# Tuning a minibinder against an AraC effector-binding domain

The surface this binder covers has two main parts: a long helix carrying both charged and hydrophobic side chains, and a short helical turn with neighboring loops. It belongs to a bacterial AraC effector-binding domain-containing protein.

The target: MMRVEEIEEKTIYGITTRTKNTDEMNLATAKIGLIWQKFDETVDVDYKGRERVYGVYYNYESDANGEFDVLAGYETSNEKLESVKIEKGKYLVFNKTYKENNDDTRVQAIIETWGKIWEYFSNENSQYKRAYKTDFEYYKNSNEIEIYISIQ

The 93-residue starting binder: MSRRRFLLQLKRAVYIFLGVARSAGDSYRVSVPDLNLTFVRERLNPGGPDPRYELSIVDEDGNELVRVEVDESEFNDYSSIVRLIVEKFEASQ

Folding the sequences together gives this model.
Amino acid sequence: MMRVEEIEEKTIYGITTRTKNTDEMNLATAKIGLIWQKFDETVDVDYKGRERVYGVYYNYESDANGEFDVLAGYETSNEKLESVKIEKGKYLVFNKTYKENNDDTRVQAIIETWGKIWEYFSNENSQYKRAYKTDFEYYKNSNEIEIYISIQ
Amino acid sequence: MSRRRFLLQLKRAVYIFLGVARSAGDSYRVSVPDLNLTFVRERLNPGGPDPRYELSIVDEDGNELVRVEVDESEFNDYSSIVRLIVEKFEASQ
Repeated sequence: MMRVEEIEEKTIYGITTRTKNTDEMNLATAKIGLIWQKFDETVDVDYKGRERVYGVYYNYESDANGEFDVLAGYETSNEKLESVKIEKGKYLVFNKTYKENNDDTRVQAIIETWGKIWEYFSNENSQYKRAYKTDFEYYKNSNEIEIYISIQ
Repeated sequence: MSRRRFLLQLKRAVYIFLGVARSAGDSYRVSVPDLNLTFVRERLNPGGPDPRYELSIVDEDGNELVRVEVDESEFNDYSSIVRLIVEKFEASQ
């Protein structure tokens, strides 16, 4: 379901790239998967020690239809990685739970959740409007993701 | 890819297409090779008042799988248009 949260500033360390959604619809030009692969090869995330991974969308050229930066990372300081600050502010949070902990199920959950986000914000009568500051995916546990959308 | 994942990706692609097409002028098309589809928007009354558009999905052989006509207000109601396009796509299969 949806909820509104106030989020404090948080720094995420990881691998970043610049892309646009039309490039991400084509494997030949898609970059988001490549930064996740590079992040996974660079960092051994301590999930048992409660480290979690984030996908952070920032430096929007305009809105969802323009270019933006994406960082795949975690919250642990790492001098070999780039960083981004998740901006303090209000976020509309979309969550999805799933039964099987595997890559295919998790990818389906992410795609489905973004679809709901786009559906919600495409309605001109929606209560909230996107701010396009920082948006992020939070991989909360083995069976749940949350996507935080910055709102005005 | 599974049918469920295909339909989720189709819905995502339609949302992206509608957003980009809005600012692309009288004609816009984008190929989505992972789905083997091309999405097209054409303005039906260029230069006239009250814009109307044709939205279509074409397969790799050039067959038109979906065709809908919308005015500006309907085009900006993305949730309704996406639902209609996906329903027509499924009916074409």

The structures and binding effects described here are all predicted, and none is measured. Each round makes a swap or two in the template, the best design so far, and compares the result with it.

1. Should I prioritize S79->D when choosing which binders to make? Yes, predicted binding rises. S79, on the binder's third helix, only grazes target E119 and S122. Aspartate forms a salt bridge with target K116, which plausibly outweighs having the negative E119 nearby. The pose also shifts: the first helix gains contact with target I111 and G115, while binder R4 loses its salt bridge to target E112. D79 enters the template.

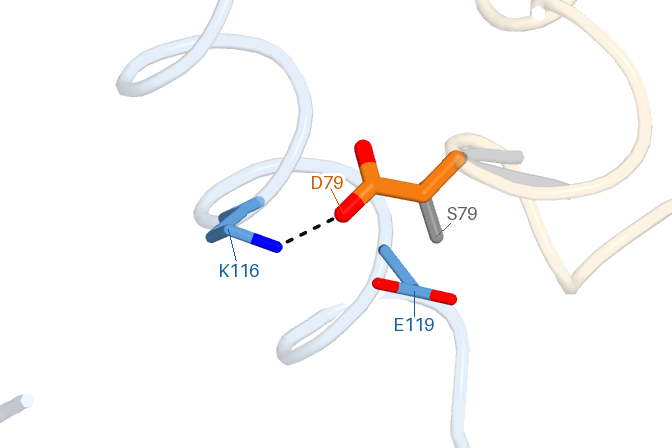
S79->D beside target K116 and E119, with the old binder laid onto the new pose, the old side chain gray, the new one orange and target residues blue. These views use one predicted model apiece and draw its polar contacts as dashes; some don't hold up in repeat predictions, and the text doesn't count them.

2. Which binds more strongly, the template or a variant with L8->D and V32->S? The template, by a wide predicted margin. L8, on the first helix, rests against target Q108, and V32, on the first strand, against target M25. The variant has no reliable pose to inspect. Making two hydrophobic contacts polar is a likely cause, but the blame can't be divided between them.

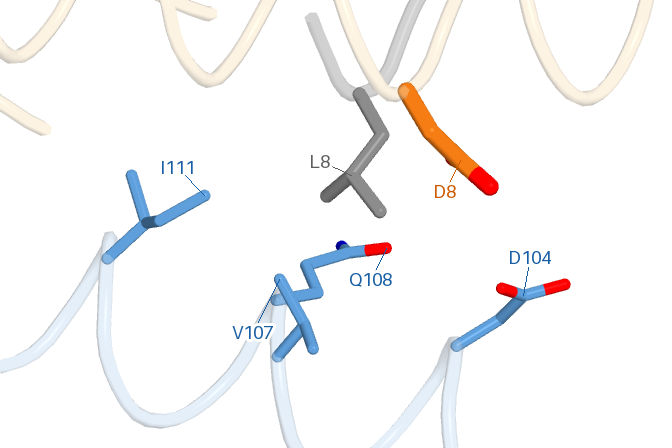
L8->D with target D104, V107, Q108 and I111.

3. Does P33->Q impair binding? Yes, severely, according to the prediction. P33 sits in a binder loop against target N26, and with glutamine the model again finds no convincing pose. Proline restricts the backbone, so it may be holding this loop in a shape that fits the target.

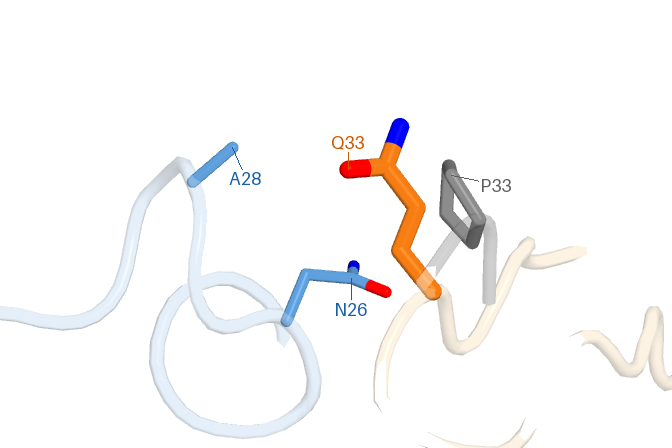
P33->Q with target N26 and A28.

4. Briefly, what does R12->K do to binding? It improves it in the model. Arginine at this first-helix position leans on target I111. Lysine keeps that contact, adds one with target E24 and hydrogen-bonds to the E24 backbone. Its slimmer tip may reach that backbone more easily while carrying the same charge. K12 is carried forward.

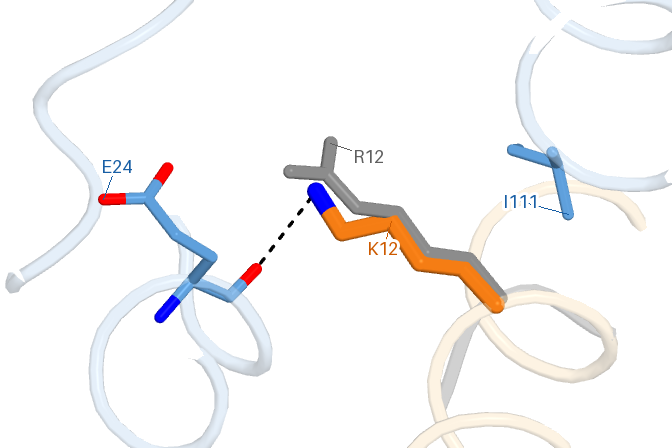
R12->K with target E24 and I111.

5. Does a variant with G19->F and V86->I hold the target more tightly? The prediction says yes. G19, on the first helix, makes a backbone hydrogen bond to target N65. Phenylalanine trades that for packing against target A64 and W118, and binder R22 gains hydrogen bonds to target S122. Position 86, on the third helix, has no lasting target contact with either residue. The new ring is the likelier contributor, though neither swap is tested alone. Both join the template.

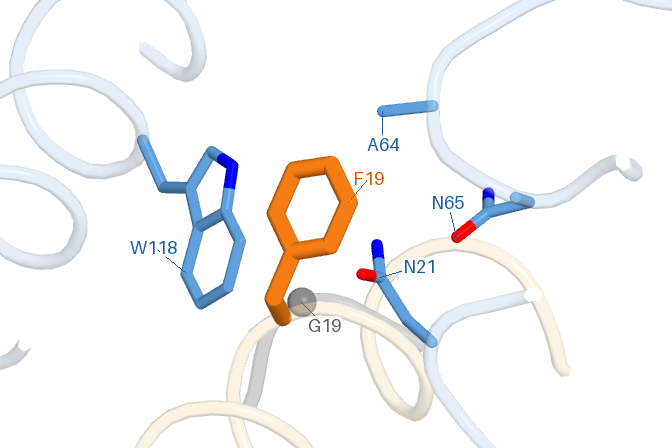
G19->F with target N21, A64, N65 and W118.

6. Is F19->Y worth prioritizing? Not particularly, as predicted binding is about the same. Tyrosine lies against target A64 and W118 just as phenylalanine does. The shared ring seems to do the work, with no evident benefit from the hydroxyl. The template keeps F19.

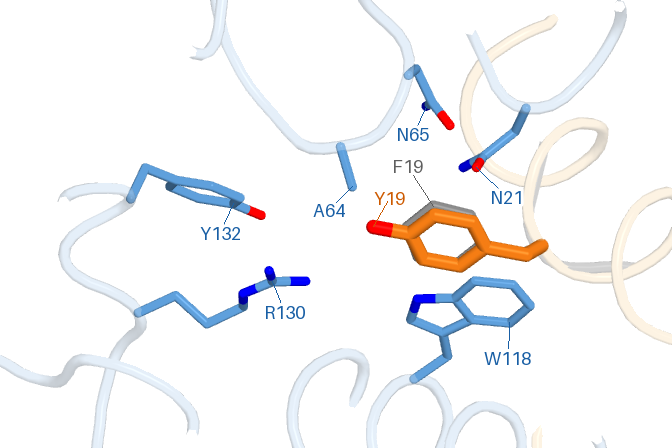
F19->Y with target N21, A64, N65, W118, R130 and Y132.

7. Rank K12->Y against the template: which binds more strongly? The template is predicted to. Tyrosine still touches target E24 and I111, but the hydrogen bond to the E24 backbone disappears, as does one between binder D34 and target N26. Together with round 4, this suggests that lysine's well-placed amine matters more here than bulk.

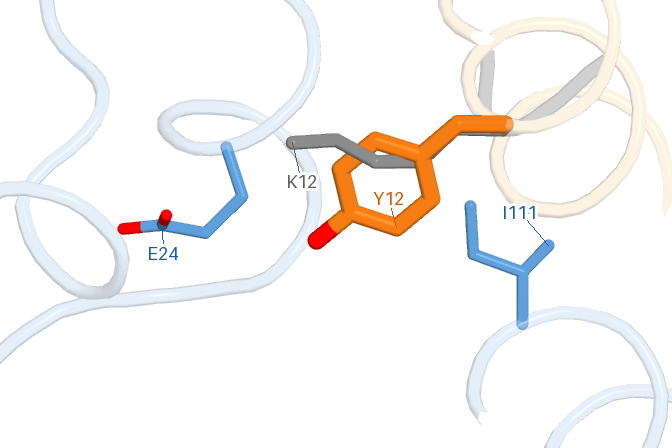
K12->Y with target E24 and I111.

8. Does L8->F impair binding? Yes, the computed loss is large. In the current template, leucine nestles among target D104, V107, Q108 and I111. Phenylalanine keeps all but D104, and farther along the helix, binder R22 loses its hydrogen bond to the backbone of target S122. A rigid ring may fit this patch poorly, although the modest contact changes don't explain so large a drop.

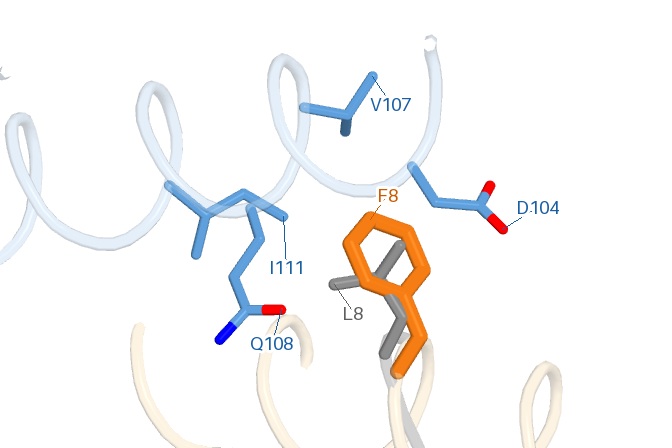
L8->F with target D104, V107, Q108 and I111.

9. In short, how does F17->H affect binding? It weakens it in the model. Both rings, at this first-helix position, only brush target M25, so the contacts offer no explanation. F17 may instead support the binder's own fold, a job the more polar histidine would do less well.

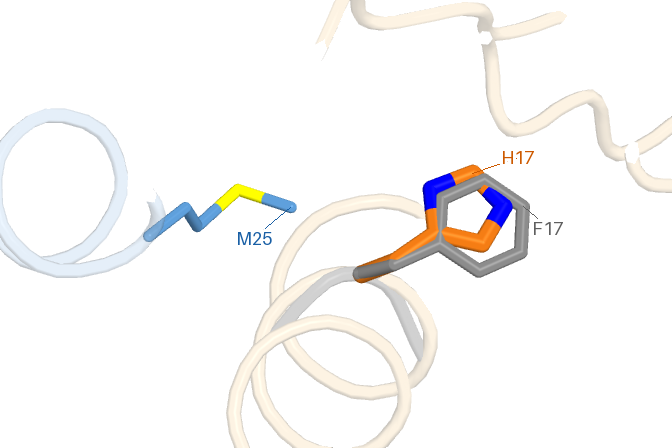
F17->H with target M25.

10. Does K11->F tighten the binder's grip? Seemingly not, since the predicted grip stays similar. Lysine, on the first helix, forms a salt bridge with target E112. Phenylalanine instead lies across target Q108, I111 and E112, while binder L8 loses touch with that isoleucine. The gains and losses appear to cancel, and K11 stays.

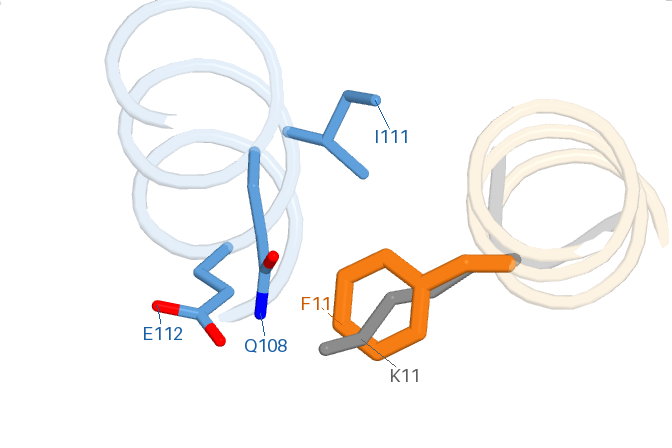
K11->F with target Q108, I111 and E112.

11. Should I prioritize R5->Y together with V32->N? No, predicted binding falls steeply. On the first helix, R5 gives up its salt bridge to target D104 for a tyrosine that hardly reaches target L27. Asparagine at 32 replaces packing on target M25 with a hydrogen bond to its backbone. Either swap could be responsible, though this pair, like the one in round 2, puts a polar residue at 32.

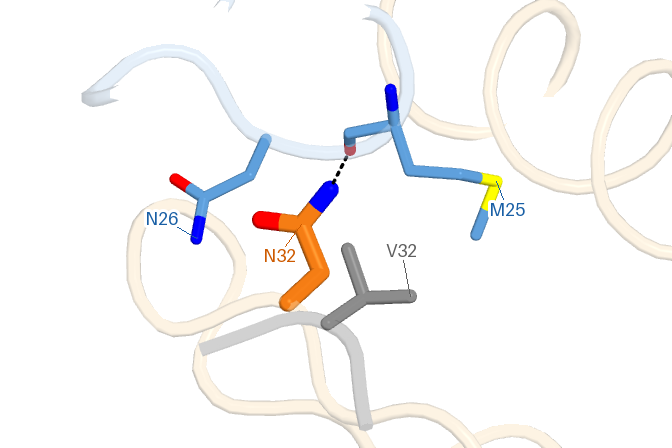
V32->N with target M25 and N26.

12. How does F17->V rank against the template? The template is predicted to bind far more strongly. Valine loses even the faint contact with target M25, and the effects spread: binder L8 leaves target D104 and V107, while binder Y15, F19 and V20 pick up contacts. As with histidine, the damage may be indirect, since a small, branched residue could leave a gap and unsettle the helix.

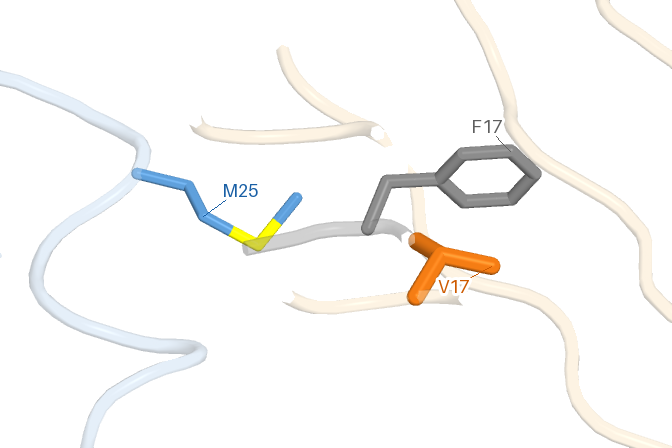
F17->V with target M25.

13. Does A13->S hurt binding? Yes, the model says it does. Alanine, on the first helix, just skims target M25. Serine hydrogen-bonds to the M25 backbone, as binder Q9 now does too, while binder Y78 loses contact with target G115. The new bonds may not repay the cost of removing water from polar groups, and serine is also less at home in a helix.

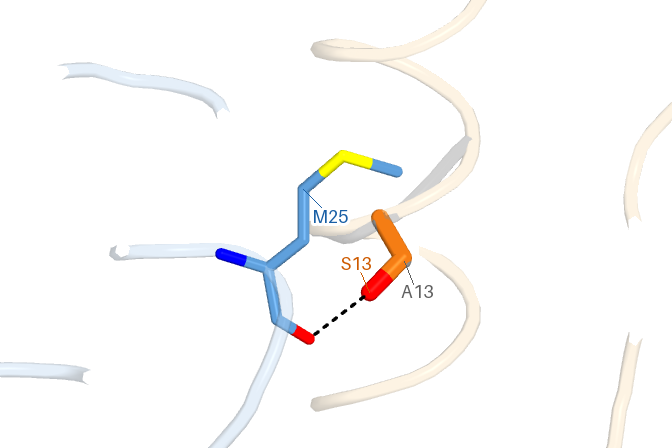
A13->S with target M25.

14. Briefly, what do R5->Q and L8->F do together? They lower predicted binding. Glutamine loses the salt bridge to target D104 and finds no regular partner, while F8 again touches target V107, Q108 and I111 but misses D104. L8->F alone fares even worse, so this round doesn't establish a cost for losing R5.

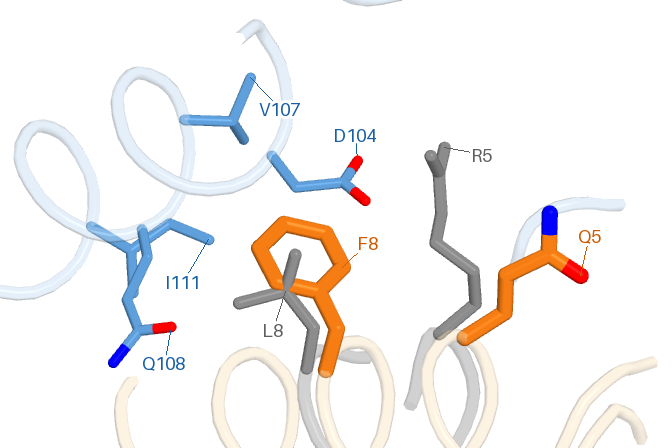
R5->Q and L8->F with target D104, V107, Q108 and I111.

15. Does the D34->S variant hold on more tightly? Seemingly yes, going by the prediction. In the binder's loop, aspartate hydrogen-bonds to the backbone of target L27 and A28, and uses its own backbone to bond with target N26. Serine drops the A28 bond, keeps the others and adds another to N26, which binder V32 now also touches. A small, neutral side chain may let the two loops sit more snugly. S34 goes into the template.

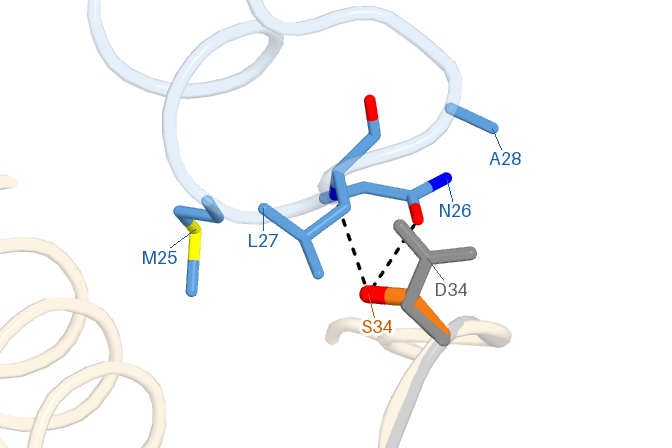
D34->S with target M25, N26, L27 and A28.

The best design overall carries R12->K, G19->F, D34->S, S79->D and V86->I. It is predicted to bind far better than the starting binder, with a confidently modelled interface.

Its sequence: MSRRRFLLQLKKAVYIFLFVARSAGDSYRVSVPSLNLTFVRERLNPGGPDPRYELSIVDEDGNELVRVEVDESEFNDYDSIVRLIIEKFEASQ

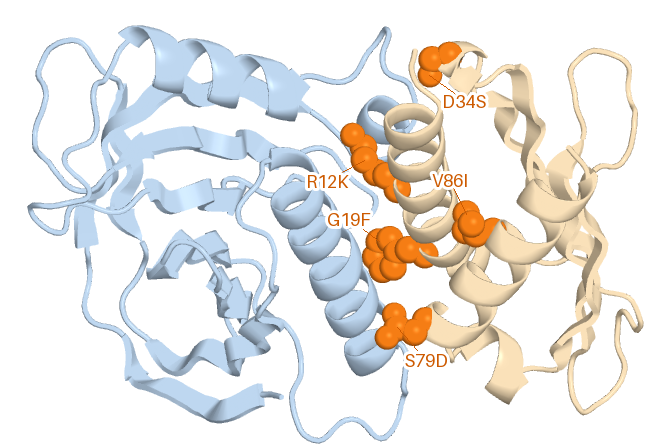
The final complex, with the target pale blue, the binder pale orange and side chains that differ from the start shown as orange spheres.

So what does this target want? The predictions favor a first helix with leucine at 8 against target V107 and I111, lysine at 12 reaching the backbone of target E24, and an aromatic ring at 19 beside target A64 and W118. Binder Y15, I16 and Y78 supply more packing along the long target helix, though no round swaps them.

Around target M25, N26 and L27, the predictions favor keeping valine at 32 and proline at 33, with a small hydrogen-bonding serine at 34. Among the charges, aspartate at 79 is favored opposite target K116. Binder R5 pairs with target D104, but its value is never isolated, and position 11 accepts either lysine or phenylalanine.

The models argue against phenylalanine at 8, tyrosine at 12 and serine at 13, and, less certainly because they come only in pairs, against aspartate at 8 and polar residues at 32. They also favor leaving F17 alone: it scarcely meets the target, yet both replacements weaken predicted binding.